# Variants of a minibinder against a polymerase beta nucleotidyltransferase domain-containing protein

The target was a polymerase beta nucleotidyltransferase domain-containing protein.

Target sequence: MKSKSTVYESSLELLKDVARDVFKGENVTVILFGSRGRGDYLETSDMDVGILSKGEVDKSKITLFRERIENSNMPYKVDVVDLSQASKEFTQVVLKEGVIIWES

Starting binder sequence: DSEIAKLFPVKGEFQRLVLGLAKKAEDLLKEHKKADKKRRIILAKQIRANFDAALEAVGQVVIANDKDKKQYKKVFRAISKSFADAEKIILQ

The two are predicted to dock like this:
Amino acid sequence: MKSKSTVYESSLELLKDVARDVFKGENVTVILFGSRGRGDYLETSDMDVGILSKGEVDKSKITLFRERIENSNMPYKVDVVDLSQASKEFTQVVLKEGVIIWES
Amino acid sequence: DSEIAKLFPVKGEFQRLVLGLAKKAEDLLKEHKKADKKRRIILAKQIRANFDAALEAVGQVVIANDKDKKQYKKVFRAISKSFADAEKIILQ
């Protein structure tokens, strides 16, 4: 059965694939937040992605994730936030509004 | 407009299709600014539909085209910015 392909749907799969490849073996949750996490319909926003460490994470993996996304066929700009370096208040917003797109 | 046209790596039918959709959306936005409340609702849907079509077309090329992906990403992001600017107007 042919699925209805959209740029966003393909981009979300690409994002999930990169997260799995980079964060395999790490103890993290990858969260889509902002308008796309809330389920907004329009394609006007960047993709806001939070990395929540459940334990120690290799910070170089977060840098690698950013680089892999930017060098990929991702049409959208992806803004990656390391939630271990964000305020607790901001992290709570991300957790309330976000959708988990990958978890170890 | 002409700034976005310069970002395309190739002139031709695809460029014209995308720019046509974006221009239609911008023309509808001009009508939206002058319209009453009921008409603005209809126009907003049309504006969004035209921008969505443009982005879908360009985004599919970004996904499929390794060699020109940087240029098509710039096109995609420029149209996305125009759409975001239009949304600010629609929602105010």
């Amino acid at each position: 059965m042919k699925s209805k392909s959209t740029v966003y749907e393909s981009s979300l799969e690409l994002l999930k694939d990169v997260a799995r490849d980079v964060f395999k073996g790490e103890n993290v949750t990858v969260i889509l937040f902002g308008s796309r996490g809330r389920g907004d319909y329009l394609e006007t926003s960047d993709m806001d992605v939070g990395i929540l460490s459940k334990g120690e994470v290799d910070k170089s993996k977060i840098t690698l994730f950013r680089e892999r996304i930017e060098n990929s066929n991702m049409p959208y700009k992806v803004d990656v936030v390391d939630l271990s370096q964000a305020s607790k208040e901001f992290t709570q917003v991300v957790l309330k509004e976000g959708v988990i797109i990958w978890e170890s | 407009d002409s700034e976005i046209a310069k970002l395309f790596p190739v002139k031709g039918e695809f460029q014209r299709l995308v720019l046509g959709l974006a221009k239609k959306a911008e023309d509808l936005l001009k009508e939206h600014k002058k319209a009453d409340k009921k008409r603005r609702i209809i126009l907003a849907k049309q504006i969004r539909a035209n921008f969505d079509a443009a982005l879908e077309a360009v985004g599919q090329v970004v996904i499929a085209n390794d060699k020109d992906k940087k240029q098509y990403k710039k096109v995609f992001r420029a149209i996305s910015k125009s759409f975001a600017d239009a949304e600010k107007i629609i929602l105010q």

All structures were predicted, and effects on binding were computed from them rather than measured.

## Round 1: Asp66→His/Arg77→Lys

Asp66→His/Arg77→Lys ranked far worse than the starting design, which remained the baseline. The binder's loop residue Asp66 had hydrogen-bonded to target Asn73. Its Arg77, on helix 4, had formed a salt bridge with target Glu70 and hydrogen-bonded to the target backbone at Pro75 and Tyr76. Neither replacement held a steady contact, although lysine kept the positive charge. New hydrogen bonds from binder Glu56 to target Ser5 and Thr6 apparently could not compensate.

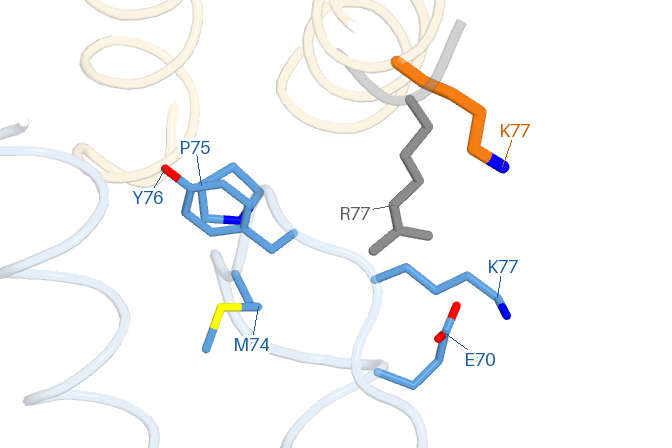
Arg77→Lys, with the old side chain in gray, the new one in orange, and target residues including Glu70, Pro75 and Tyr76 in blue. Each close-up shows one of several predicted models, with close polar atoms joined by dashes; a bond that most other predictions lack is treated as absent in the text.

## Round 2: Gln60→Leu/Arg77→Val

Gln60→Leu/Arg77→Val was computed to be strongly unfavorable, and the binder could not be placed reliably. Gln60, on binder helix 3, had rested against target Val7. Valine could not reproduce the polar contacts of binder Arg77, a plausible cause, but the changes were not tested separately.

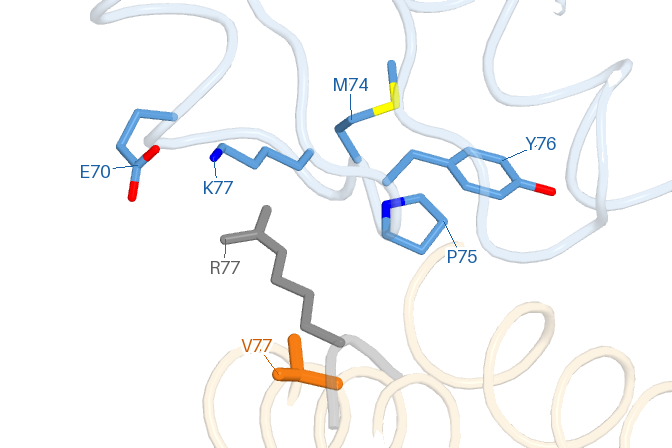
Arg77→Val near target Glu70, Pro75 and Tyr76.

## Round 3: Ile63→Leu

Ile63→Leu came out ahead in the prediction and was carried forward. On binder helix 3, isoleucine had contacted target Val7 and Pro75. Leucine kept these contacts and reached target Ser10, though its backbone no longer hydrogen-bonded to target Asn73. Branching farther from the backbone probably fitted this patch better.

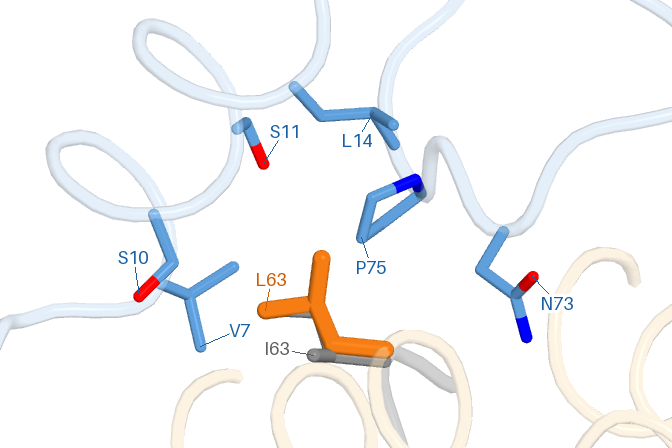
Ile63→Leu among target Val7, Ser10, Asn73 and Pro75.

## Round 4: Ala84→Gly

Ala84→Gly ranked about level with the baseline and was not kept. The alanine, on binder helix 4, had lain against target Thr44, which glycine only grazed. Its methyl group seemed to contribute little.

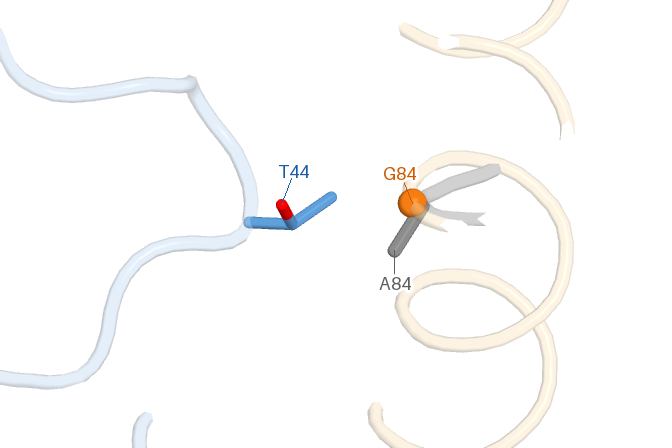
Ala84→Gly beside target Thr44.

## Round 5: Gln60→Asn/Phe76→Asn

By the score, Gln60→Asn/Phe76→Asn was far inferior, and no dependable arrangement of the complex emerged. In the baseline, binder Gln60 touched target Lys4 and Val7 and hydrogen-bonded to the backbone of target Ser5. Phe76, on binder helix 4, covered target Val7, Pro75 and Tyr76. A small polar amide was probably a poor substitute for that ring, although the shortening at position 60 may have contributed.

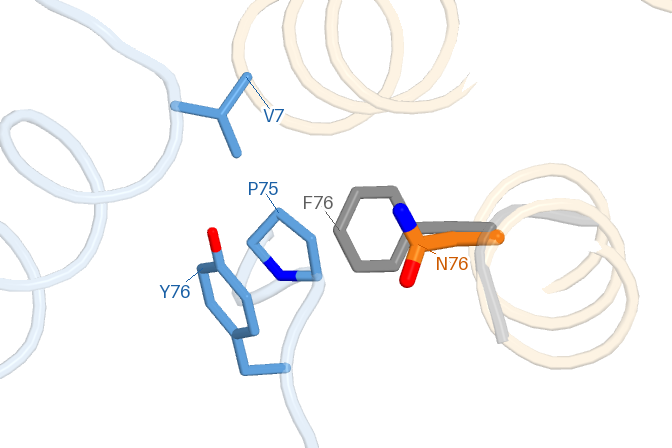
Phe76→Asn, laid onto the earlier design's pose, with target Val7, Pro75 and Tyr76.

## Round 6: Gln60→Arg

Gln60→Arg left the ranking essentially unchanged, so glutamine stayed. Arginine only brushed target Val7 and gave up the contacts with target Lys4 and Ser5. This tolerance suggested that the changes at binder positions 77 and 76 had mattered more in rounds 2 and 5.

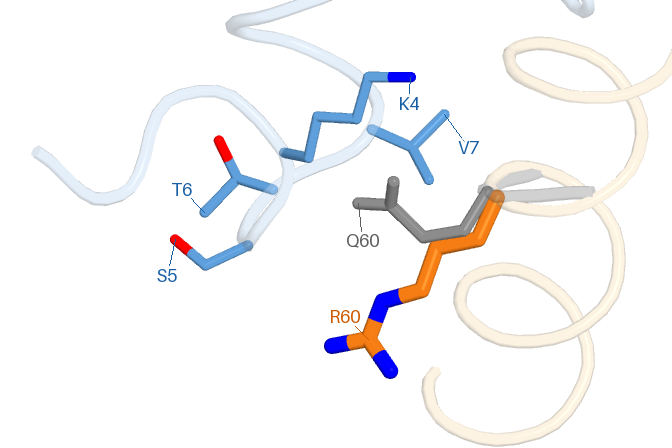
Gln60→Arg alongside target Lys4, Ser5, Thr6 and Val7.

## Round 7: Ala64→Leu/Asp66→Thr

Ala64→Leu/Asp66→Thr came out behind in the prediction. Position 64, on binder helix 3, had no lasting target contact with either side chain. Threonine lost the aspartate's hydrogen bond to target Asn73, and binder Glu56 lost its bond to the backbone of target Val7. The backbone of binder Leu63 gained a bond to target Asn73, but this seemingly did not offset the losses.

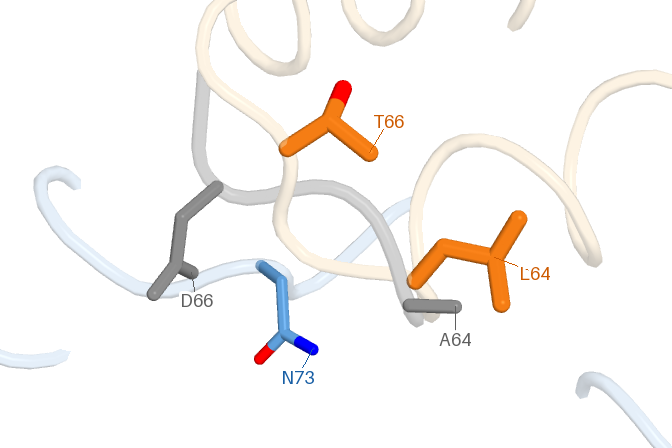
Ala64→Leu/Asp66→Thr with target Asn73.

## Round 8: Glu56→Leu

Glu56→Leu was computed to be roughly neutral and was not adopted. The glutamate, on binder helix 3, had leaned on target Thr6 and Val7 and hydrogen-bonded to the latter's backbone. Leucine made only glancing contact with them, so the glutamate's interactions appeared dispensable.

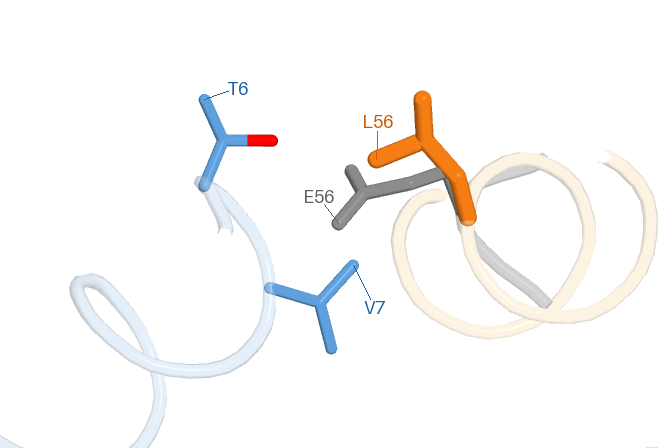
Glu56→Leu next to target Thr6 and Val7.

## Round 9: Leu63→Arg/Asp66→Ala

With Leu63→Arg/Asp66→Ala, the design ranked far worse. Arginine hydrogen-bonded to target Ser10 and Asn73 and reached target Leu14, but neither it nor binder Phe76 still contacted target Val7. Alanine lost the aspartate's bond to target Asn73. Placing a charge in a largely nonpolar patch, removing the carboxylate, or both may have outweighed the new contacts.

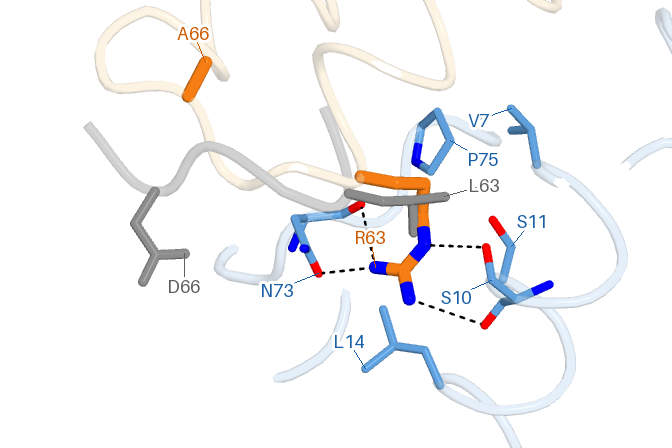
Leu63→Arg/Asp66→Ala among target Val7, Ser10, Leu14, Asn73 and Pro75.

## Round 10: Val62→Trp

Val62→Trp fell far behind in the prediction, leaving the binder's position uncertain. The valine, on binder helix 3, had nestled against target Asn73 and Pro75 while its backbone hydrogen-bonded to that asparagine. An indole ring was probably too large for so close an approach.

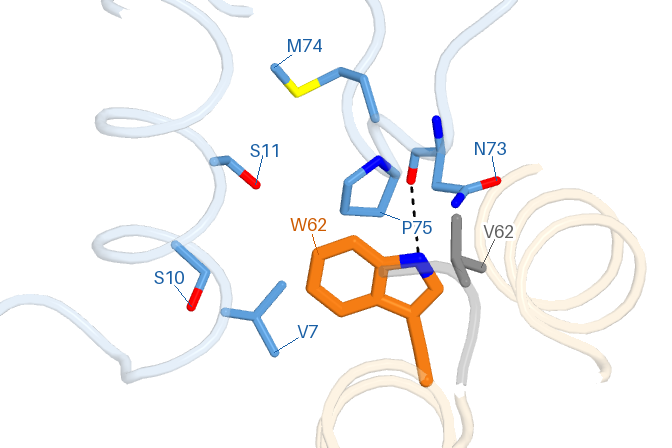
Val62→Trp near target Val7, Asn73, Met74 and Pro75.

## Round 11: Val62→Tyr/Phe83→Asn

Val62→Tyr/Phe83→Asn was far inferior by the score and gave no trustworthy pose. It put another large ring at binder position 62 and removed the helix 4 phenylalanine that had met target Thr44. Crowding at 62 would agree with round 10, but the role of position 83 could not be separated.

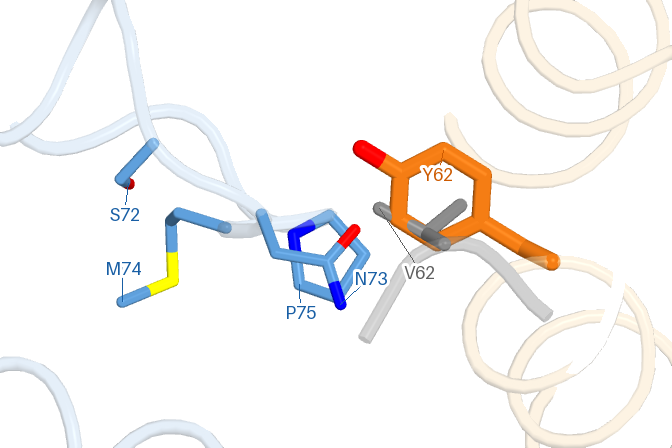
Val62→Tyr beside target Ser72, Asn73, Met74 and Pro75.

## Round 12: Glu56→Ser/Phe76→Thr

Glu56→Ser/Phe76→Thr was computed to be highly unfavorable, with no well-defined complex. Because binder position 56 had tolerated leucine, the likelier cause was removal of the ring that covered target Val7, Pro75 and Tyr76.

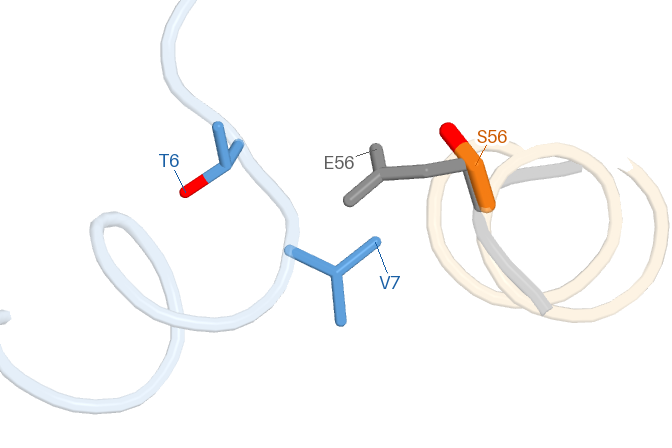
Glu56→Ser, superimposed on the earlier design's pose, with target Thr6 and Val7.

## Round 13: Leu63→Ala/Asp66→Arg

Leu63→Ala/Asp66→Arg ranked far below the baseline, and its placement was too uncertain for contacts to be read. Alanine was presumably too short to span target Val7, Ser10 and Pro75, while arginine reversed the charge facing target Asn73. Either change could have been responsible.

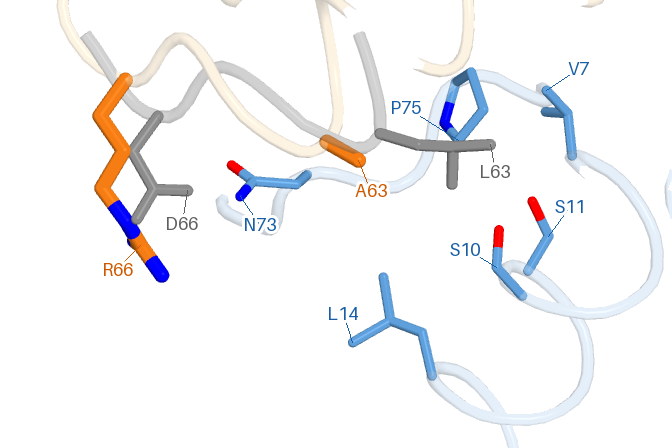
Leu63→Ala/Asp66→Arg with target Val7, Ser10, Asn73 and Pro75.

## Round 14: Val62→Phe/Phe76→Lys

The prediction put Val62→Phe/Phe76→Lys far behind and offered no reliable binding geometry. A bulky ring replaced the compact valine beside target Asn73, and a charged chain replaced the ring over target Pro75 and Tyr76. Both plausibly disrupted the nonpolar packing around that proline.

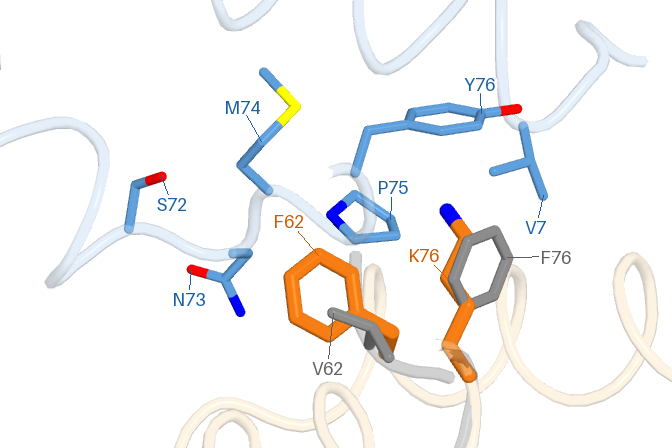
Val62→Phe/Phe76→Lys, laid onto the earlier design's pose, with target Val7, Asn73, Pro75 and Tyr76.

## Round 15: Asp52→Asn/Phe83→Tyr

Asp52→Asn/Phe83→Tyr was superior by the score, and both changes joined Leu63 in the baseline. Position 52, on binder helix 3, only skimmed target Glu43 before and after. Tyrosine kept the contact with target Thr44 and extended it to target Glu43. The broader contact may have helped, as may removing a negative charge near that glutamate, but neither change was tested alone.

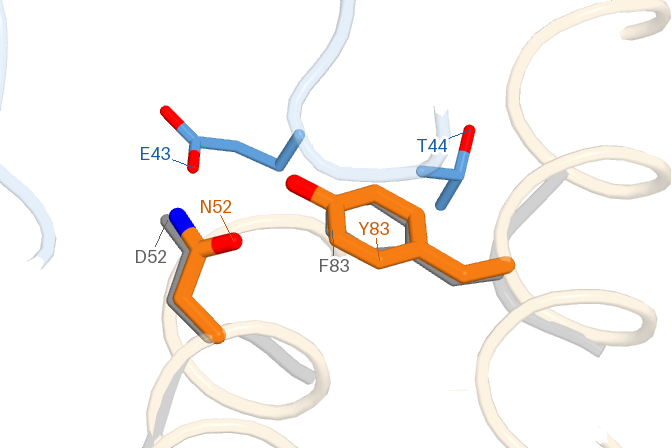
Asp52→Asn/Phe83→Tyr near target Glu43 and Thr44.

## Round 16: Phe76→Gly

Phe76→Gly ranked far worse, and the binder found no convincing position on the target. This single change isolated the importance of binder Phe76. Losing its cover of target Val7, Pro75 and Tyr76 was the likely reason, consistent with the asparagine, threonine and lysine variants, though glycine may also have destabilized the helix.

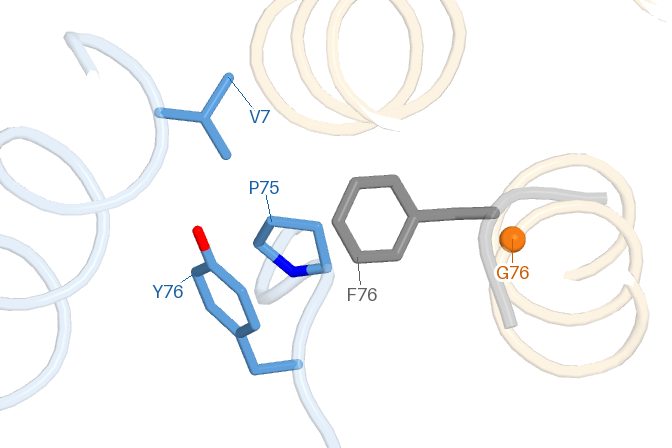
Phe76→Gly facing target Val7, Pro75 and Tyr76.

## Round 17: Arg77→His/Ser80→Gln

Arg77→His/Ser80→Gln was computed to be favorable and became the baseline. Binder Arg77 had by then no salt bridge with target Glu70, only bonds to the target backbone at Pro75 and Tyr76. Histidine kept the bond to Pro75 and lay against target Lys77. Farther along binder helix 4, Ser80 had scarcely reached target Thr44, whereas the longer glutamine packed against it and hydrogen-bonded to the backbone of target Glu43. Binder Gln60 also regained its bond to the backbone of target Ser5. The added reach, less positive charge beside the target lysine, or both could explain the gain.

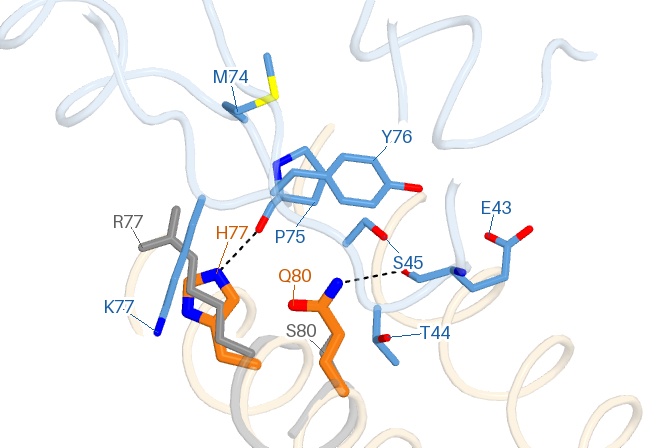
Arg77→His/Ser80→Gln among target Glu43, Thr44, Pro75, Tyr76 and Lys77.

## Round 18: Glu56→Asn/Leu63→Tyr

Glu56→Asn/Leu63→Tyr proved far inferior by the score, and the complex was poorly defined. Given the earlier tolerance at binder position 56, the more probable cause was a tyrosine too bulky for the leucine's place among target Val7, Ser10 and Pro75.

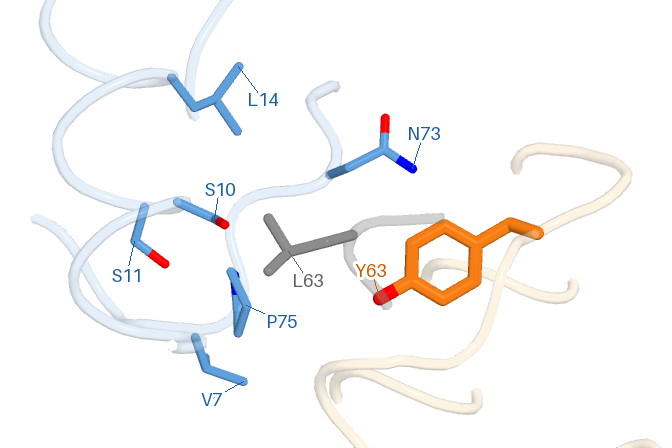
Leu63→Tyr, overlaid on the earlier design's pose, with target Val7, Ser10 and Pro75.

## Round 19: Val62→Ser

Val62→Ser came out far behind in the prediction, so valine stayed. Serine preserved the backbone hydrogen bond to target Asn73 and also bonded to that residue's backbone, but lost the packing against target Asn73 and Pro75. Binder Leu63 also lost touch with target Ser10. Hydrogen bonding apparently could not replace a snug nonpolar fit.

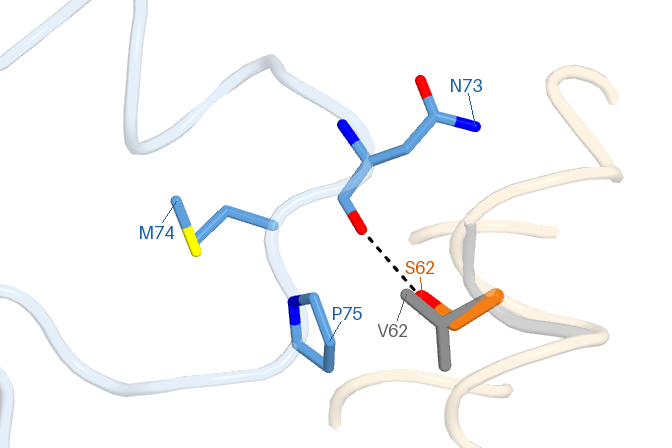
Val62→Ser beside target Asn73, Met74 and Pro75.

## The resulting design

The best design was that of round 17, which carried Asp52→Asn/Ile63→Leu/Arg77→His/Ser80→Gln/Phe83→Tyr. It ranked far better than the start, and its interface was predicted with confidence.

Final binder sequence: DSEIAKLFPVKGEFQRLVLGLAKKAEDLLKEHKKADKKRRIILAKQIRANFNAALEAVGQVVLANDKDKKQYKKVFHAIQKSYADAEKIILQ

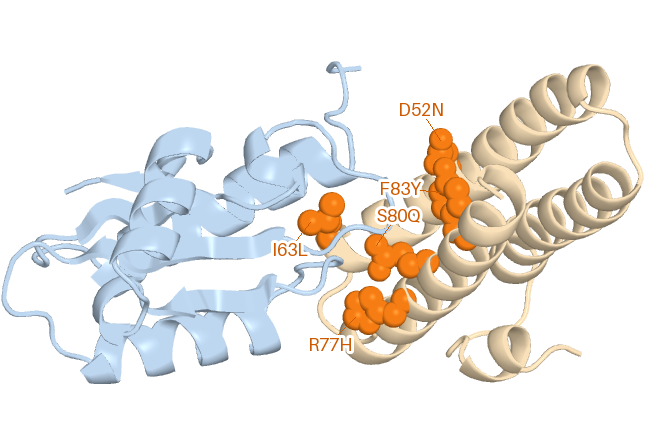
The whole final complex, with the target in pale blue, the binder in pale orange, and side chains that differ from the start as orange spheres.

## What this target wants from a binder

The predictions favored closely fitted nonpolar side chains around target Val7 and Pro75: a compact valine at binder position 62, leucine at 63 and phenylalanine at 76. They also favored aspartate at binder position 66, bonded to target Asn73, although it was only ever replaced alongside another change. Binder Lys69 and Lys73 bonded to the target backbone from Glu70 to Ser72 but were never varied.

On binder helix 4, the preferred combination was histidine at 77, bonded to the backbone of target Pro75, with glutamine at 80 and tyrosine at 83 reaching target Glu43 and Thr44. These and binder Asn52 arrived in pairs, so their individual worth remained unknown. Binder positions 56, 60 and 84 each tolerated the one substitution tried alone.

The predictions argued against an aromatic ring or serine at binder position 62 and against removing the ring at 76. On the less direct evidence of paired changes, they also disfavored a charged, tiny or aromatic side chain at 63, loss of the aspartate at 66, and lysine or valine at 77.